# Interface changes in a nanobody designed against YafP

The target is the bacterial putative N-acetyltransferase YafP.

Target sequence: MEYRVRHSITDAEDVSMLSRLMHESVHGVADSAYSAEERAAWSPAPRDGEEARERFAGQHVWIAEDDEGPCAFMTLKDDGYLDFAYALPRAAGRGAAGRVYDALEAWARAEGVGTLTSDISLVARPFMEKRGWHVLRKQENVVGEVILINFRMEKNLSAEV

Starting nanobody, numbered sequentially along the chain: QVQLQESGGGLVQPGGSLRLSCAASGSFSGLPAAGWYRQVPGKERELVATIAGGGTTKFADSARGRFTISRGNAKNTVYLQMNNLKPEDTAVYYCWSLRNFSNLRQTWGQGTQVTVSS

Backbone model:
Amino acid sequence: MEYRVRHSITDAEDVSMLSRLMHESVHGVADSAYSAEERAAWSPAPRDGEEARERFAGQHVWIAEDDEGPCAFMTLKDDGYLDFAYALPRAAGRGAAGRVYDALEAWARAEGVGTLTSDISLVARPFMEKRGWHVLRKQENVVGEVILINFRMEKNLSAEV
Amino acid sequence: QVQLQESGGGLVQPGGSLRLSCAASGSFSGLPAAGWYRQVPGKERELVATIAGGGTTKFADSARGRFTISRGNAKNTVYLQMNNLKPEDTAVYYCWSLRNFSNLRQTWGQGTQVTVSS
Repeated sequence: MEYRVRHSITDAEDVSMLSRLMHESVHGVADSAYSAEERAAWSPAPRDGEEARERFAGQHVWIAEDDEGPCAFMTLKDDGYLDFAYALPRAAGRGAAGRVYDALEAWARAEGVGTLTSDISLVARPFMEKRGWHVLRKQENVVGEVILINFRMEKNLSAEV
Repeated sequence: QVQLQESGGGLVQPGGSLRLSCAASGSFSGLPAAGWYRQVPGKERELVATIAGGGTTKFADSARGRFTISRGNAKNTVYLQMNNLKPEDTAVYYCWSLRNFSNLRQTWGQGTQVTVSS
């Protein structure tokens, strides 16, 4: 599969599409690691409008597209926090996320970002570890009667191999 | 992005009450959860109470029956009402929130001291 990857600052027209992509990913890919109750607590519905725009505002985004359209994306804040990282089921395990990540990391290095950080799901942890990220701590995120496990992870770009 | 500021801590006698407040620089609406943790020096932070976006609450066993948690109406505030306080409730109390529908990021306040002593 050939993927096209584009980079921009997140704009209003992308936000609705990215929110739906995230929602589909959580409910389609994360079901291997998270129960239906956990996935509903994580993403109860796709978000749109002003709330969604504020959530993405000011972030760099990389979006992979295949013949069916956008299928994976990641966002990065100026301080090196990777805020969103999602891929649709049809793109999972097929290199789309890898293409997006490589573009994001190359940009971060060119911009002089010293450390990448994020809070990473059970589903995404193997992907990040393969790319040299390491776990700083396991986290429990209590939402009502549900506990969502994720991991604070980082990759030090300054320590180049 | 969201900043949290606690208030309402202080010195209180056993059996007394305190109400802690947490003000957010943004809105608590749309957040999956917010709540309170506490830490005694030399120990790990422990859950006290949380409230989810839909209103469901959860309490540590040590707090159940004595503490309540609530959100302010249309406000950027979460409250912890602590009744029948005991010396073992002495700790720094931290406001906590879980950021919205991205990689679920935890945000912490700076903490407010609660001291229960005769």

All structures and outcomes described here are computed predictions, and none comes from an experiment.

## The CDR3 loop

Trial 1 introduces K58N+N100Q+N103R, and the modelled variant looks like a worse binder than the starting design, which remains the incumbent. Before the changes, binder Lys58 rests on target Val142, and binder Asn100 hydrogen-bonds to target Arg55. Binder Asn103 bonds to target Ser118 and the backbone of target Leu82 and Asp83, a network that a long arginine may not fit. The variant has no reliable pose, however, and no change can be singled out.

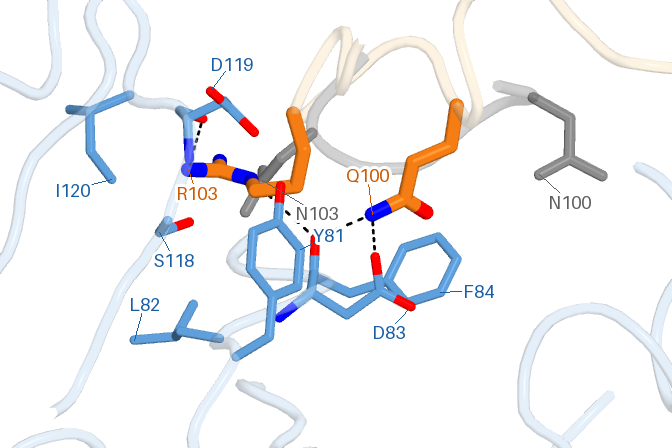
N103R and N100Q are shown with target Leu82, Asp83 and Ser118, with old side chains gray, new ones orange and target residues blue. These views use one predicted model apiece and draw its polar contacts as dashes; the text goes by what most predictions agree on, which may be fewer bonds.

In trial 2, if N103W is made alone, predicted binding goes down sharply. The complex cannot be placed with confidence. Tryptophan is probably too bulky for this polar site, and it lacks the amide that lets asparagine both donate and accept hydrogen bonds.

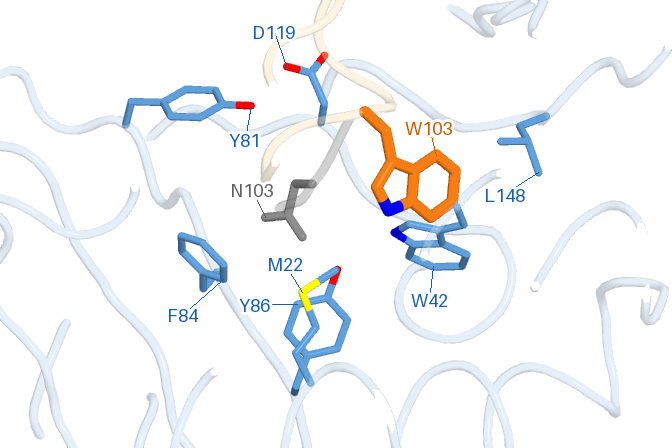
N103W is overlaid on the incumbent's pose with target Tyr81, Tyr86 and Asp119.

The L98Y+N100F+F101L variant of trial 3, modelled with the target, is seemingly a much weaker binder. In the incumbent, Leu98 lies against target Asn141, and Phe101 against target Met22 and Arg47. Phenylalanine at binder position 100 cannot keep the side-chain hydrogen bond to target Arg55, but the new pose is uncertain and any of the changes could contribute.

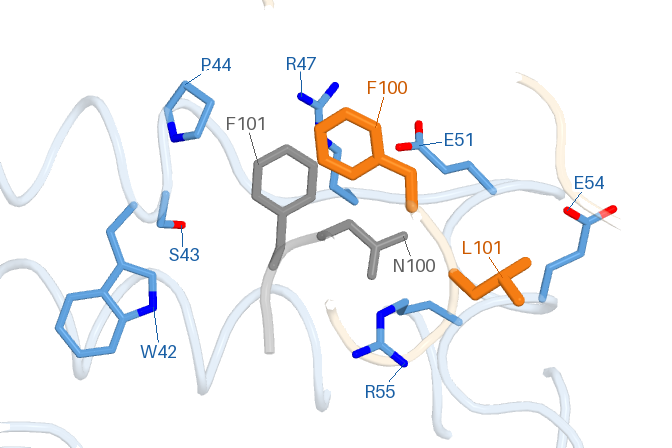
F101L and N100F are overlaid on the incumbent's pose with target Trp42, Arg47 and Arg55.

## Around target Val142 to Gly144

In trial 4, the T56S variant shows poorer predicted binding. Binder Thr56 sits against target Gly144, which serine only grazes. Glycine offers no side chain, so the threonine methyl group may supply useful packing against the exposed backbone.

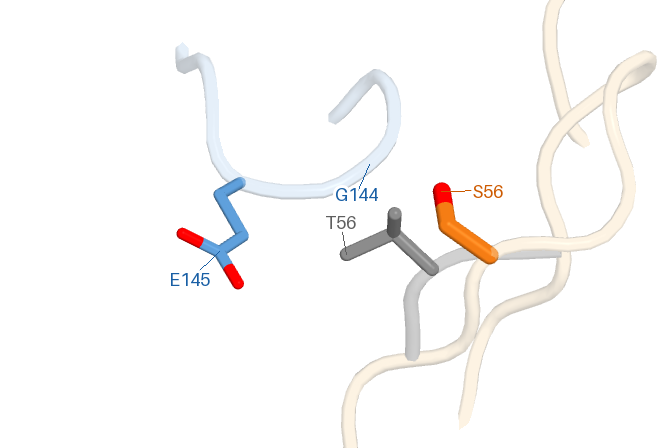
T56S is shown with target Gly144 and Glu145.

For trial 5, the model indicates that W96H greatly weakens the interface. Binder Trp96 presses against target Val142. No dependable pose emerges with histidine, whose smaller, more polar ring plausibly covers the valine less well.

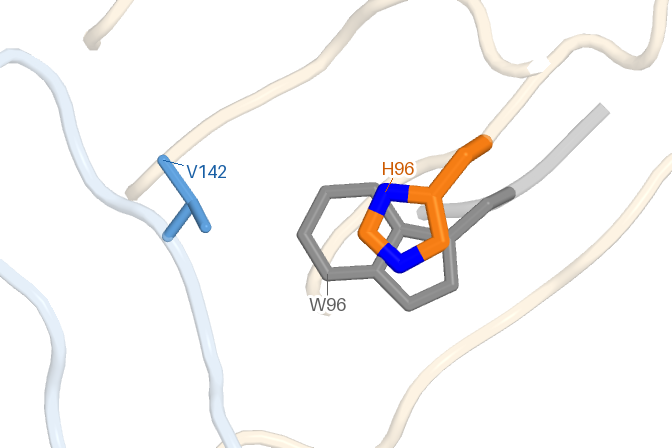
W96H is shown with target Val142.

When trial 6 puts A33N+G53L+T56V into the binder, predicted affinity rises substantially, and the variant becomes the incumbent. Binder Asn33 and Val56 keep their predecessors' contacts with target Val143 and Gly144, respectively, while binder Leu53, like the glycine before it, finds no steady partner. Elsewhere, binder Leu104 gains packing against target Asn141, but binder Pro32 and Ala52 lose theirs with target Val143, as does binder Lys58 with target Val142. These contacts do not readily explain the gain or assign it to one change.

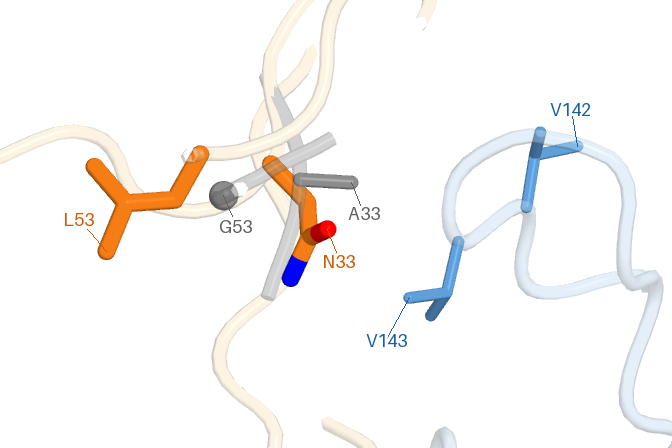
A33N and G53L are shown with target Val142 and Val143.

## Along the target helix at Glu51 to Arg55

In trial 7, the modelled S27G+F28G+W96T variant looks like a far worse binder than the incumbent. Beforehand, binder Phe28 leans on target Glu51 and Glu54, and binder Ser27 brushes the latter. The variant's placement is unresolved. The glycines may loosen CDR1, although trial 5 suggests that losing binder Trp96 could be damaging enough alone.

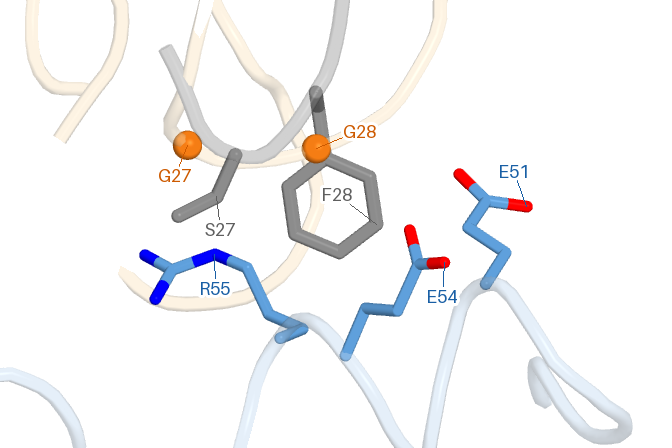
F28G and S27G are shown with target Glu51, Glu54 and Arg55.

If R99N is made, as in trial 8, predicted binding goes up, and the change joins the incumbent. Binder Arg99 holds a positive charge close to target Arg55, whereas the neutral asparagine makes only glancing contact. Relief of charge repulsion is the likely explanation.

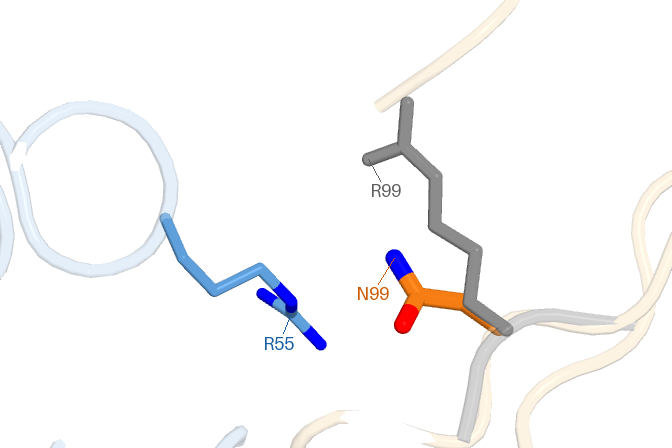
R99N is shown with target Arg55.

## The CDR3 site and the neighbouring target loop

The F28M+F101R+N103H variant of trial 9, modelled in complex, appears to be a much weaker binder. In the incumbent, Phe28 now scarcely reaches target Glu54, but Phe101 nestles among target Met22, Arg47, Ala52, Arg55, Phe56 and Phe84. Arginine there would bring positive charge into a partly hydrophobic pocket already flanked by arginines, and histidine may disturb the bonds made by binder Asn103. Without a trustworthy pose, both explanations remain inferences.

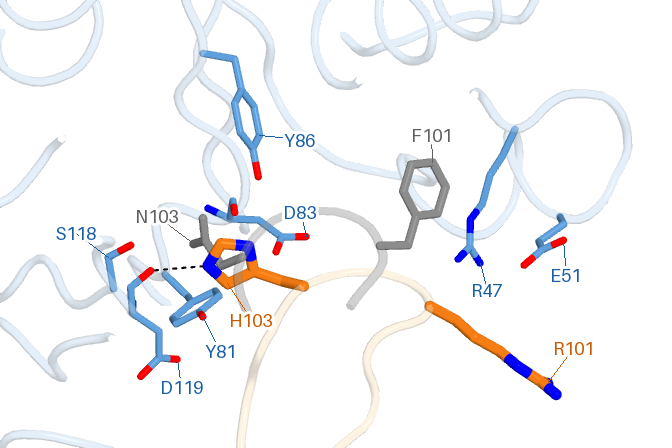
N103H and F101R are shown with target Arg47, Tyr81, Asp83 and Ser118.

In trial 10, the S102K+L104V+R105T variant shows far poorer predicted binding. The incumbent's Ser102 fits against target Phe84, bonds to the backbone of target Asp83, and uses its own backbone to bond to target Trp42 and Tyr86. The variant has no settled pose, but lysine may overfill that space, and valine may fall short of target Trp42 and Leu148, which binder Leu104 reaches. Any benefit of removing binder Arg105 from beside the like-charged target Lys77 and Arg152 is masked.

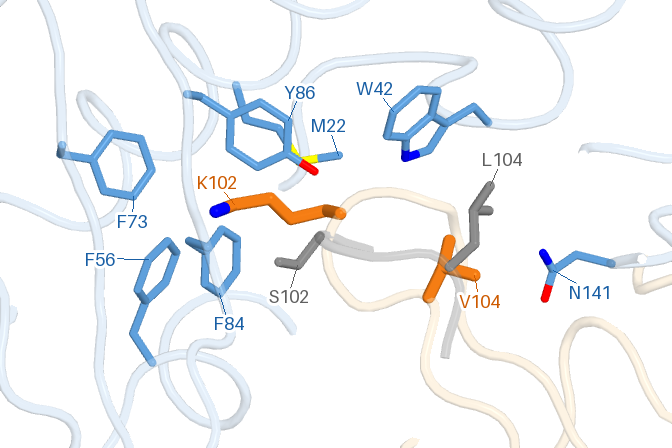
S102K and L104V are overlaid on the incumbent's pose with target Trp42, Phe84 and Tyr86.

For trial 11, the model predicts that F28Y+N33R+S102N severely weakens the interface. Every change adds bulk: near target Glu54, against target Val143, and at the closely bonded site of binder Ser102. Crowding at the serine's site would agree with trial 10, but the geometry is too uncertain to confirm it.

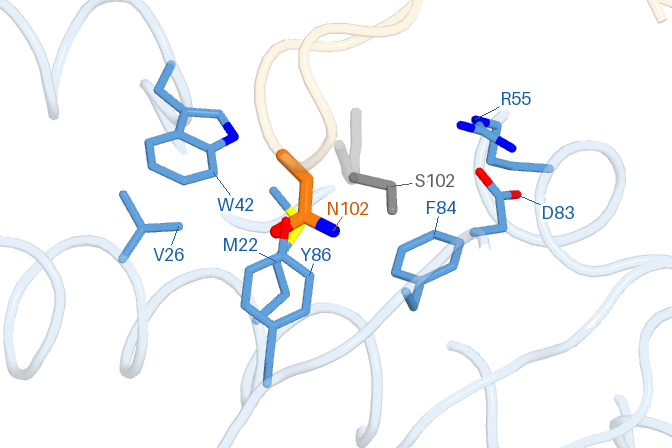
S102N is overlaid on the incumbent's pose with target Trp42, Asp83, Phe84 and Tyr86.

When trial 12 introduces N33K+T50S+A52L, computed affinity falls steeply. In the incumbent, Asn33 and Thr50 contact target Val143 and Val142, respectively, and binder Ala52 just meets target Gly144. Lysine and leucine may crowd this stretch while serine gives up a packing methyl group, though no reliable pose distinguishes these effects.

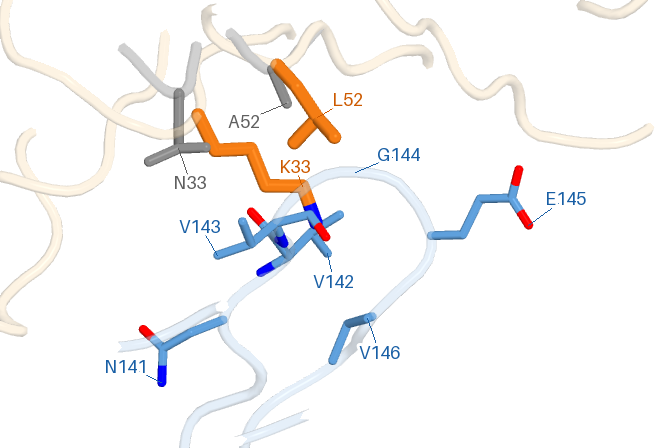
N33K and A52L are overlaid on the incumbent's pose with target Val142, Val143 and Gly144.

In trial 13, the modelled L98E+N100D+S102A variant looks like a much worse binder than the incumbent. By this stage, binder Asn100 hydrogen-bonds to target Arg47 and the backbone of target Ala41 and Trp42. An aspartate side chain cannot donate to backbone carbonyls, alanine lacks the serine hydroxyl, and glutamate puts charge where binder Leu98 meets target Asn141. Each is a possible cost, but the new contacts cannot be determined.

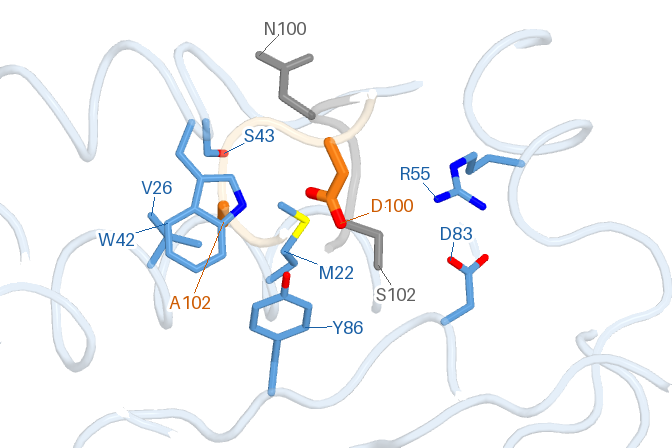
S102A and N100D are overlaid on the incumbent's pose with target Trp42, Arg55 and Asp83.

If G54D+V56T+L104G is made, as in trial 14, predicted binding goes down. Binder Leu104 lies against target Trp42, Asn141 and Leu148, and its backbone bonds to target Asn150, whereas glycine retains only faint contacts. Binder position 54 still has no steady partner, and binder Thr56 meets target Gly144 and Glu145. Nearby hydrogen bonds rearrange: binder Asn103 loses those to the backbone of target Leu82 and Asp119 but bonds to target Asn150, and binder Ser102 gains a bond to target Asp83. Lost leucine packing is a plausible cause, although it is not isolated.

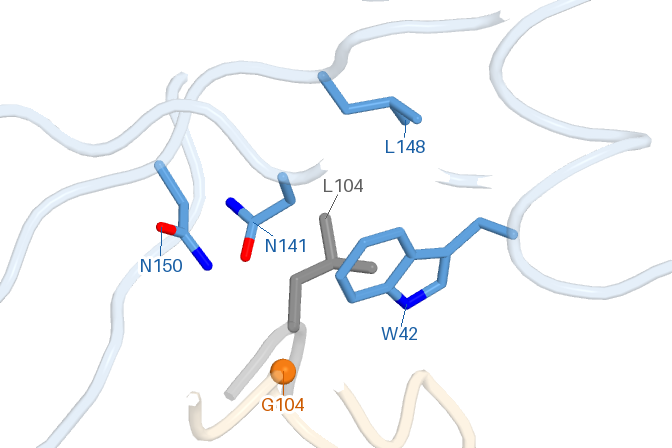
L104G is shown with target Trp42, Asn141, Leu148 and Asn150.

The N33I+N99Q+N103T variant of trial 15, modelled with the target, is seemingly a far weaker binder. The incumbent's Asn103 bonds to target Tyr81, Ser118 and nearby backbone, a network that the shorter, branched threonine may be unable to span. The pose is indeterminate, and the changes beside target Val143 and Arg55 may also matter.

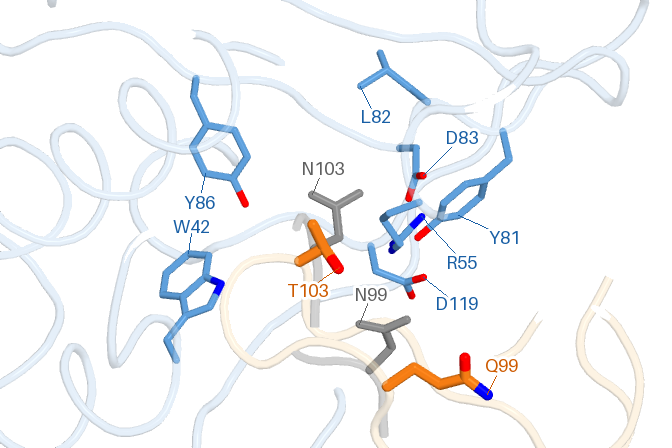
N103T and N99Q are overlaid on the incumbent's pose with target Arg55, Tyr81 and Asp83.

In trial 16, the T50H variant shows much poorer predicted binding. Binder Thr50 rests on target Val142. Histidine keeps that contact, bonds to the valine's backbone and also reaches target Val143 and Gly144. The contacts do not explain the loss, and they show that added interactions need not improve a design.

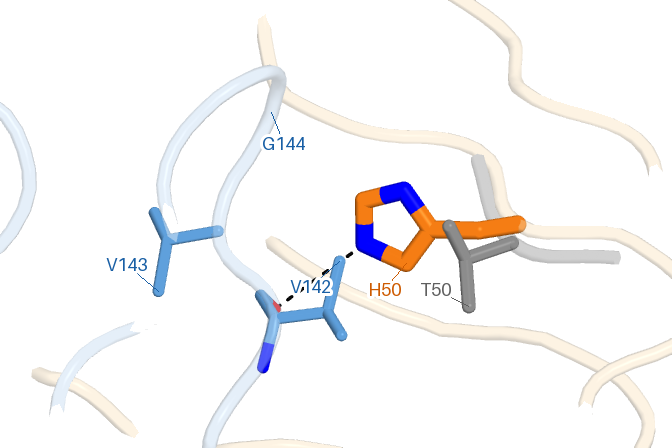
T50H is shown with target Val142, Val143 and Gly144.

## The whole interface

The best design overall carries A33N+G53L+T56V+R99N. It is predicted to bind far better than the starting nanobody, and its interface is modelled with confidence.

Final sequence: QVQLQESGGGLVQPGGSLRLSCAASGSFSGLPNAGWYRQVPGKERELVATIALGGVTKFADSARGRFTISRGNAKNTVYLQMNNLKPEDTAVYYCWSLNNFSNLRQTWGQGTQVTVSS

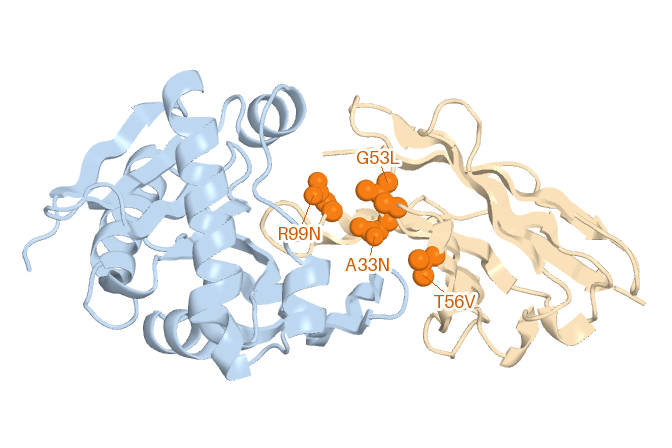
The final complex is shown with the target pale blue, the binder pale orange and the side chains that differ from the start as orange spheres.

The predictions favor a binder anchored by CDR3. Its aromatic Phe101 fills the pocket around target Met22, Phe56 and Phe84, and its hydrophobic Leu104 covers target Trp42 and Leu148. The binder's compact, polar Asn100, Ser102 and Asn103 bond to target backbone, as does its untested Gln106. Every variant altering binder positions 100 to 104 fares worse, although only Asn103 is changed alone.

Along target Asn141 to Gly144, the predictions favor the binder's large aromatic Trp96, aliphatic Leu98 and compact Thr50, together with Asn33, Leu53 and the branched Val56 as a set. Near target Arg55, they prefer neutral asparagine to arginine at binder position 99. They argue against histidine at binder positions 50 and 96, serine at 56 and bulk at 103. Less directly, the combined changes argue against adding charge at binder positions 100 to 102 or shortening Leu104.